# Reading an antibody interface on ribosome-binding factor A

The target was ribosome-binding factor A from Caldicellulosiruptor bescii: MQFERSDRVSEEIKKELSDIIQHDLKDPRLCAELISIVKVNMSKDLRHAKVYVSIFDKDKEKVETTMKALENAKPYIRREISRRISLRFTPEITFELDDSIEYGARISQILNQLNIPKEDENIEESEGEEEN

The starting binder was an antibody Fv: VH: QVQLTESGPGLVAPSQSLSITCTVSGFSLIDYIVHWVRQPPGKGLEWLVVIFSFGKEEYNSALKSRLSISKDNSKSQVFLKMNSLQTDDTAMYYCARDANMAYWGQGTTLTVSS VL: DIELTQSPATLSVTPGDSVSLSCRASQSVSNDLHWYQQKSHESPRLLIKYATELESGIPSRFSGSGSGTDFTLSINSVETEDFGMYFCQQDNGASFTFGGGTKLEIK

Co-folded model of the target and the binder:
Amino acid sequence: MQFERSDRVSEEIKKELSDIIQHDLKDPRLCAELISIVKVNMSKDLRHAKVYVSIFDKDKEKVETTMKALENAKPYIRREISRRISLRFTPEITFELDDSIEYGARISQILNQLNIPKEDENIEESEGEEEN
Amino acid sequence: QVQLTESGPGLVAPSQSLSITCTVSGFSLIDYIVHWVRQPPGKGLEWLVVIFSFGKEEYNSALKSRLSISKDNSKSQVFLKMNSLQTDDTAMYYCARDANMAYWGQGTTLTVSS
Amino acid sequence: DIELTQSPATLSVTPGDSVSLSCRASQSVSNDLHWYQQKSHESPRLLIKYATELESGIPSRFSGSGSGTDFTLSINSVETEDFGMYFCQQDNGASFTFGGGTKLEIK
């Protein structure tokens, strides 16, 4: 598989962002049950990085608090990316919430409430009423 | 409204320590980063240190051995401590908010003199 | 550390002139370059953020351009309240470095 330079930088930023969030920030407001970087889309000129974040928690307030804590950490995150990746230009970072997992969970929940059989897809542990 | 106000001792003898306070209002220290910047009389601006919203600290490397920063979120205060003062530490000391330093205090003068 | 070199050190002009102030970085700072005005006995005031974005409340005669290592602050038709010191500052990499400043004074 061939990669564009922006694709390679996107993967490296994703890796380093995941590490920064998990090990460096140590902010109690990163309180959601699960926080993950879904993907990073770099612009072709390497000046802009759009970061899609999946935040899972039953408590919507914890999702909002976690997202705000990420935004408030952006100055630190920019400096750490600059140190770790050695880019000529540190890209502008934008966080966007990716709610596709939560949406899929809701659709599965609705199907379970209506007692409609689901096609067997993607999950050997989750059949019938379980979502994954 | 956002405000930052510096307070300090004004006059300190050489070899002593500086302790100055930035008191903020109109925002919470858990949400914003705060810098200390100084300006010797008739000279330019020198960045000293930043404390990030989550508490991480970064220092001017030339001064790191003499500086410390801390904050008390509940009192809305940021503290600068500088040890082993010399006469060339005489300056106006400012605190400022945001990475692009959009908000500044009025500054407090420190004179280091016998 | 990233060094910022501002030129000229002093610029003498008559009100109504248009001027450009230069800031050069020792290595790329992307667009993480900000411009401040400081009048006598006042705190610095942010004019331009991220190289080109005008701060709220700043007159439109101020503008910024550049990226990477070469940056320019432009003042179209200088007014008497514009005289004072101008500083650039970067927040890329390991520090928050200021330039040495340019004094804008009346001719």

The site comprised a helical stretch of the target from Asn72 to Arg83, the following loop through Thr90, and a patch around Leu25 and Asp27. The heavy chain began against target Asn72 and Tyr76, and the light chain against target Arg78, Phe89 and Thr90, with both reaching target Arg79. Residues are numbered sequentially along each chain, not by an antibody scheme.

All structures and outcomes described here were predicted by a model, and none was measured.

## Around target Pro75, Tyr76 and Arg79

The first design, heavy-chain p.Ile33Ser / light-chain p.Phe96Ser, ranked worse than the start. Heavy-chain Ile33, in CDR-H1, had only grazed target Pro75, while light-chain Phe96, in CDR-L3, had rested against target Arg79. With serine at both positions, no reliable binding pose emerged. Lost hydrophobic bulk is a plausible cause, but the two mutations could not be judged separately.

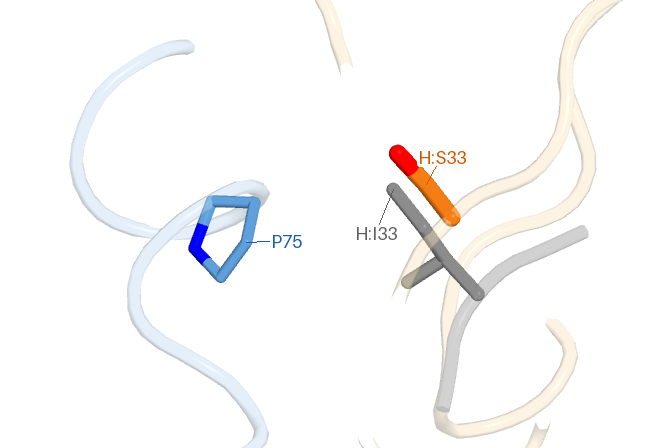
Heavy-chain p.Ile33Ser is shown near target Pro75, with the old side chain gray, the new one orange and target residues blue. The close-ups each come from a single predicted structure, whose polar contacts are dashed; the description keeps to bonds found in a majority of the models.

Heavy-chain p.Lys56Phe, in CDR-H2, was predicted to be damaging. The lysine had lain against target Tyr76, and the phenylalanine variant could not be placed with confidence. Lysine offers a flexible hydrocarbon stem with a water-friendly tip, which a rigid ring may have been unable to imitate.

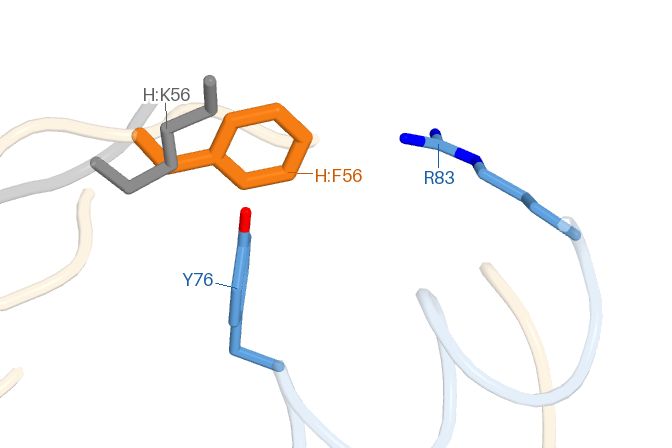
Heavy-chain p.Lys56Phe is shown with target Tyr76 and Arg83.

Heavy-chain p.Phe52Tyr / light-chain p.Ser28Gly gave a predicted gain and became the best design so far. In CDR-H2, Tyr52 kept the phenylalanine's packing against target Tyr76 and added a hydrogen bond to target Arg79, although heavy-chain Ser53 lost its bond to the target Asn72 backbone. Light-chain position 28 had no lasting target contact before or after. The added hydroxyl is an appealing explanation, but it was never tested alone.

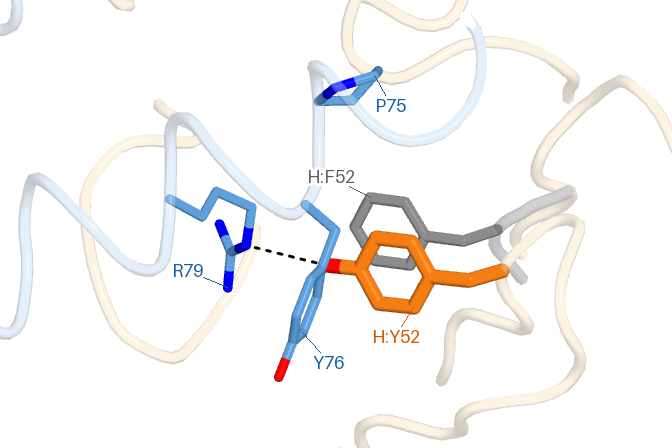
Heavy-chain p.Phe52Tyr is shown with target Pro75, Tyr76 and Arg79.

Heavy-chain p.Tyr52Thr / light-chain p.Phe96Thr ranked far worse than that design. Both original rings had touched target Arg79, and the tyrosine had also met target Tyr76. Without them, the pose was uncertain. Threonine has a hydroxyl too, but probably lacked the reach and flat surface needed here.

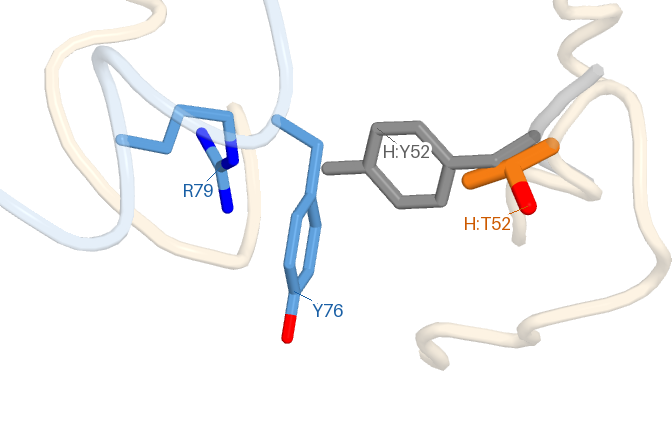
Heavy-chain p.Tyr52Thr is shown with target Tyr76 and Arg79, the variant laid onto the earlier design's pose.

For heavy-chain p.Tyr52Pro / light-chain p.Phe96Ser, the result was a large predicted loss. The same rings were removed, and again no dependable pose was found. Proline may also have strained the loop. Every design that replaced light-chain Phe96 fared poorly, but each carried a second mutation, so its individual importance remained an inference.

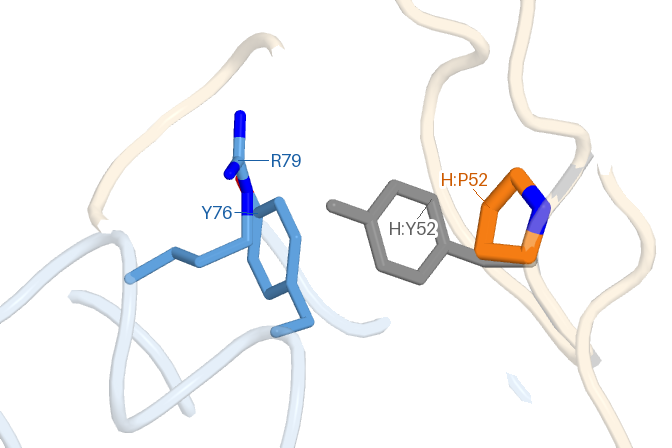
Heavy-chain p.Tyr52Pro is shown with target Tyr76 and Arg79, the variant overlaid on the earlier design's pose.

## CDR-H1, CDR-L1 and CDR-L3

Heavy-chain p.Ile30Thr / light-chain p.Ser30Asn was expected to enhance affinity, and both mutations were carried forward. Heavy-chain Ile30 had by then only brushed target Arg29, whereas Thr30 hydrogen-bonded through its backbone to target Arg29 and Asn72. In CDR-L1, Ser30 had packed against target Phe89 and Thr90 and bonded to the latter's backbone and side chain. Asn30 kept the Phe89 packing and the side-chain bond.

Neighbors adjusted as well. Heavy-chain Ser53 regained the target Asn72 backbone, and light-chain Asn31 exchanged a bond to target Arg78 for one to the Thr90 backbone. Heavy-chain Asp31 lost its salt bridge with target Arg29. The benefit may have come from this wider rearrangement, and neither mutation could claim it alone.

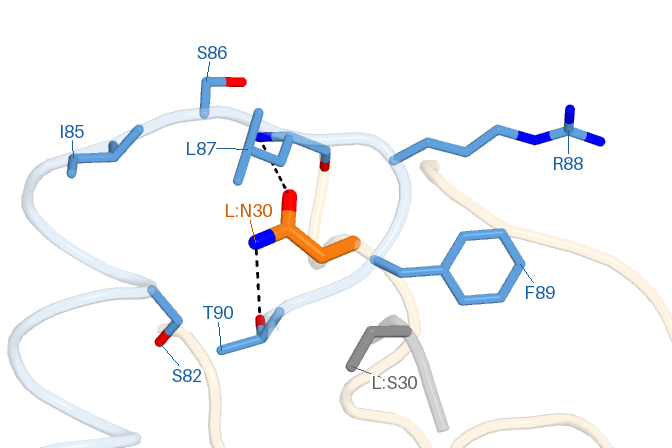
Light-chain p.Ser30Asn is shown with target Ser82 and the loop from Ile85 to Thr90.

Light-chain p.Asn31Asp / p.Asn92Tyr was predicted to be severely damaging. Asn31 had packed against target Phe89 and bonded to the backbone at target Arg88 and Thr90. In the variant the pose shifted, leaving Asp31 near the like charge of target Glu92. In CDR-L3, Asn92 had hydrogen-bonded to target Ser82, whereas Tyr92 engaged target Arg78 and Thr90. The heavy chain picked up target Lys68 but lost its packing on Pro75 and hydrogen bonds to Asn72. Aspartate lacks asparagine's side-chain hydrogen-bond donor, which may have loosened the hold on the target loop.

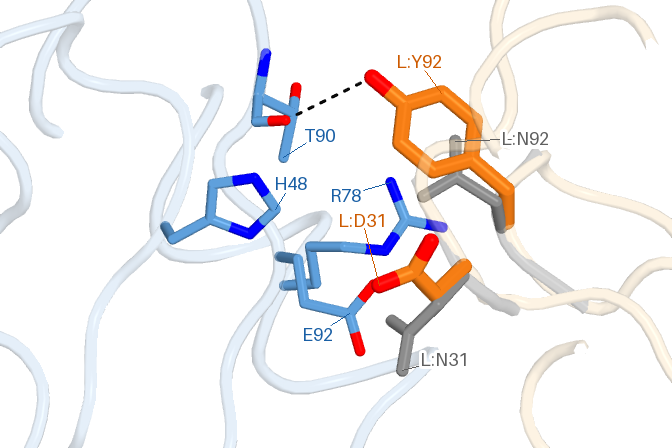
Light-chain p.Asn31Asp / p.Asn92Tyr is shown with target His48, Arg78, Thr90 and Glu92, the old binder laid onto the new pose.

Light-chain p.Asn92Tyr alone ranked worse than the best design so far. The tyrosine again gave up target Ser82 for contacts with target Arg78 and the Thr90 backbone, suggesting that a bulky ring fitted poorly where a compact polar group had sat. The milder loss implied that Asp31 had added to the damage in the preceding design.

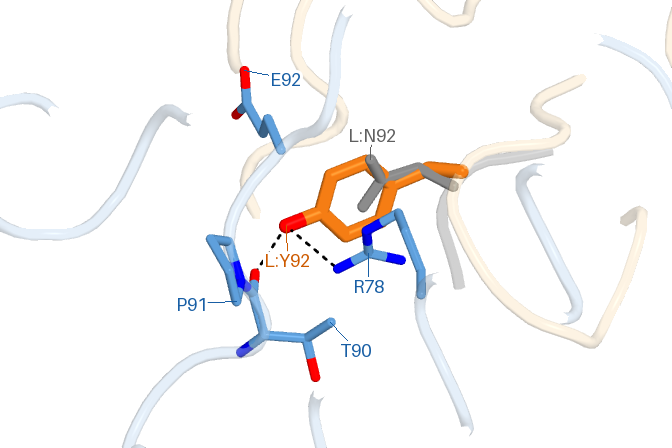
Light-chain p.Asn92Tyr is shown with target Arg78, Thr90, Pro91 and Glu92, the old binder overlaid on the new pose.

Light-chain p.Asp32Leu / p.Asn92Tyr was expected to reduce affinity. Asp32, in CDR-L1, had formed a salt bridge with target Arg78 and a hydrogen bond to target Thr90, but leucine merely packed against Thr90. Tyr92 lay against target Ser82 and Arg83 without the former hydrogen bonds, and heavy-chain Ile33 left target Pro75. Leucine cannot balance an arginine's charge, yet Tyr92 was unfavorable by itself, so the cost of losing the salt bridge was unclear.

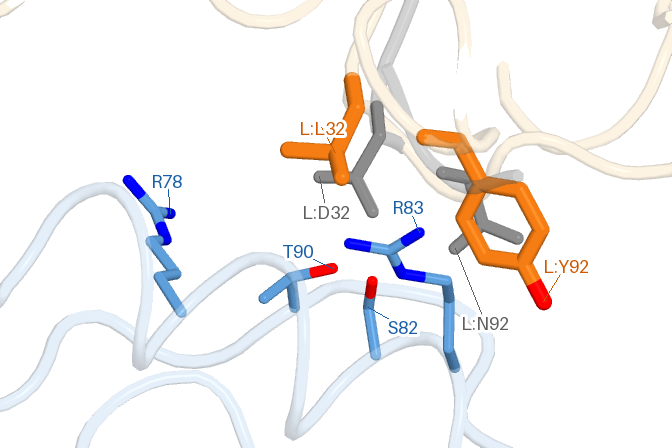
Light-chain p.Asp32Leu / p.Asn92Tyr is shown with target Arg78, Ser82, Arg83 and Thr90.

Light-chain p.Asp91Gly produced a predicted loss. This CDR-L3 position kept its backbone hydrogen bond to target Arg79, while light-chain Asp32 lost its bond to target Thr90. Glycine may have loosened the loop, or a negative charge may have been useful beside this arginine-rich helix.

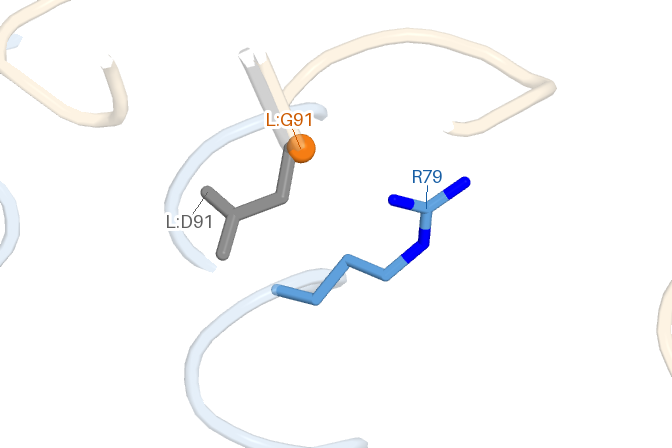
Light-chain p.Asp91Gly is shown with target Arg79.

Light-chain p.Asn92Ser was predicted to be advantageous and became the best design so far. Serine kept a hydrogen bond to target Ser82, with less direct contact than asparagine had made. Nearby, light-chain Asp32 gained a bond to target Ser82 and light-chain Asn30 reached the target Ile85 backbone, although heavy-chain Asp31 lost its bond to target Asn72. A smaller polar residue apparently let CDR-L1 settle closer, consistent with tyrosine's poor showing here.

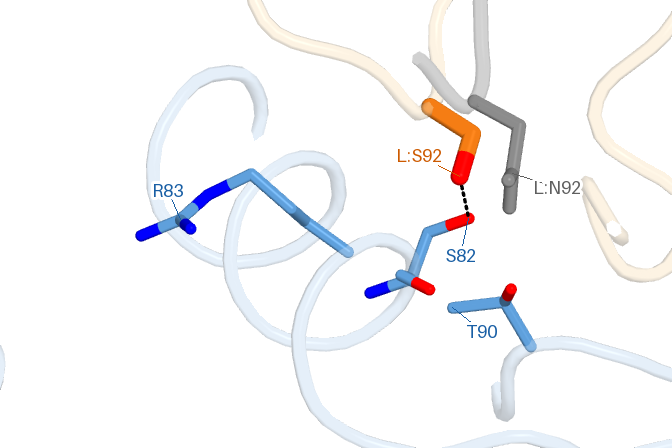
Light-chain p.Asn92Ser is shown with target Ser82, Arg83 and Thr90.

## The tip of CDR-H2

Heavy-chain p.Phe54Val was predicted to be tolerated, ranking about level with the best design so far, and was not kept. Phenylalanine had packed against target Leu25, Ala73 and Tyr76, while valine met target Asp27, Asn72 and Ala73. Heavy-chain Asp31 gained a salt bridge with target Lys68, and heavy-chain Lys56 bonded to the target Asp24 backbone. These additions may have offset the lost ring.

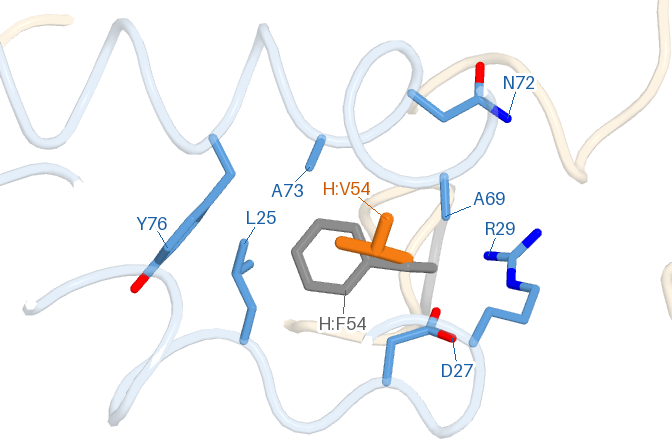
Heavy-chain p.Phe54Val is shown with target Leu25, Asp27, Arg29, Ala69, Asn72, Ala73 and Tyr76.

## The light chain along the target loop and helix

Light-chain p.Asn30Ser, a return to the starting residue, ranked far worse. Asn30 had bonded to the backbone at target Ile85 and Leu87 and to Thr90, while packing against Ser86 and Leu87. With serine the pose moved, placing this position against target Glu92, and heavy-chain Tyr52 and light-chain Asp91 both lost their bonds to target Arg79. The longer amide seemed to anchor the loop. Serine had been compatible with the starting pose, so this dependence probably reflected the other mutations now present.

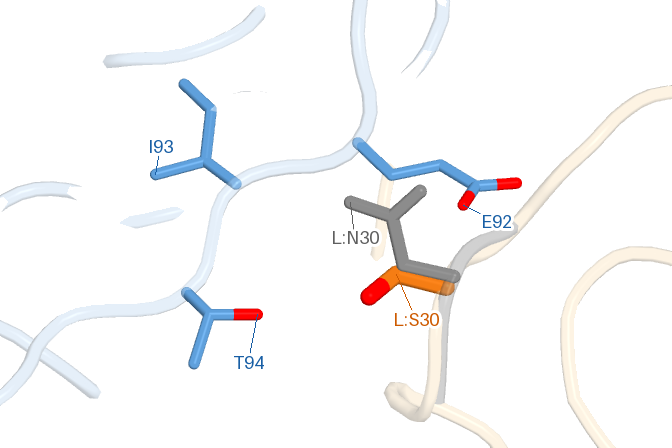
Light-chain p.Asn30Ser is shown with target Glu92, Ile93 and Thr94, the old binder laid onto the new pose.

Light-chain p.Ala94Lys ranked better and was retained. Alanine and lysine made the same backbone hydrogen bond from CDR-L3 to target Arg79, and no new contact explained the predicted gain.

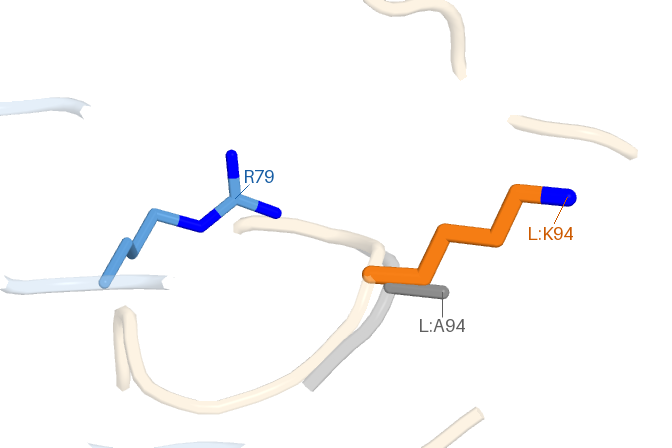
Light-chain p.Ala94Lys is shown with target Arg79.

With light-chain p.Gly93Asn, affinity was expected to fall. The backbone bond to target Arg79 survived and the new side chain touched target Arg83, but light-chain Lys94 now lay near that arginine's like charge. Repulsion, or the loss of glycine's conformational freedom, could have outweighed the added packing.

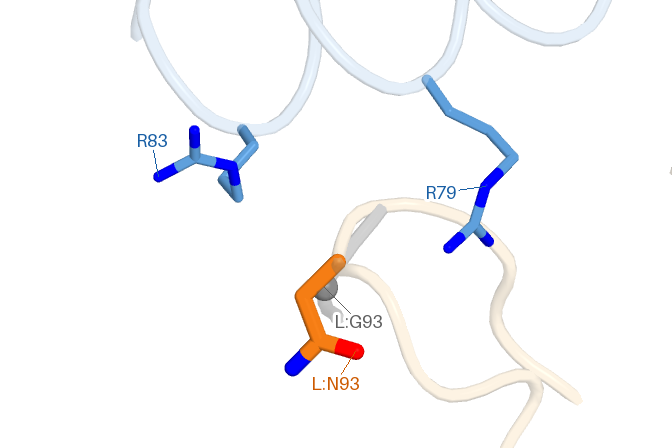
Light-chain p.Gly93Asn is shown with target Arg79 and Arg83.

## The assembled interface

The best design overall combined heavy-chain p.Ile30Thr / p.Phe52Tyr with light-chain p.Ser28Gly / p.Ser30Asn / p.Asn92Ser / p.Ala94Lys. It ranked far better than the start, and its interface was predicted with confidence.

Its sequence was: VH: QVQLTESGPGLVAPSQSLSITCTVSGFSLTDYIVHWVRQPPGKGLEWLVVIYSFGKEEYNSALKSRLSISKDNSKSQVFLKMNSLQTDDTAMYYCARDANMAYWGQGTTLTVSS VL: DIELTQSPATLSVTPGDSVSLSCRASQGVNNDLHWYQQKSHESPRLLIKYATELESGIPSRFSGSGSGTDFTLSINSVETEDFGMYFCQQDSGKSFTFGGGTKLEIK

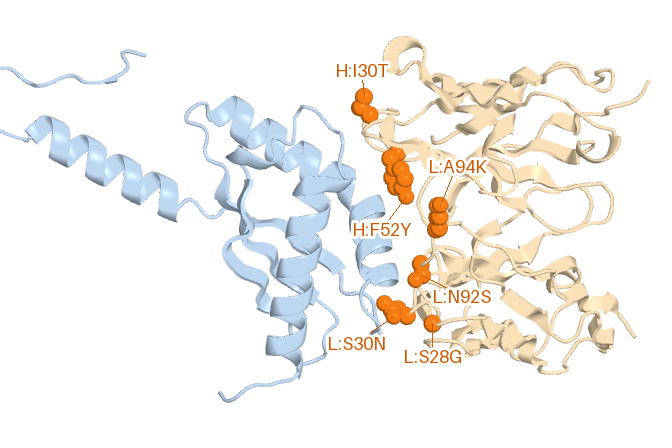
The final complex is shown with the target pale blue, the binder pale orange and side chains that differ from the start as orange spheres.

On the target helix, the predictions favored aromatic residues at heavy-chain 52 and light-chain 96, with the tyrosine at 52 bridging target Tyr76 and Arg79. Target Arg79 was also held by heavy-chain Glu58 and the CDR-L3 backbone, while light-chain Asp32 paired with target Arg78. Lysine was preferred to phenylalanine at heavy-chain 56, and heavy-chain 54 accepted either hydrophobic residue tried.

Along the target loop, the predictions favored neutral amides at light-chain 30 and 31 to bond with the backbone. In CDR-L3, they favored Asp91, a small polar residue at 92 facing target Ser82, Gly93 and, for reasons unseen, Lys94. They argued against bulk at light-chain 92, negative charge at light-chain 31, shortening light-chain Asn30, and stripping away the rings around target Arg79.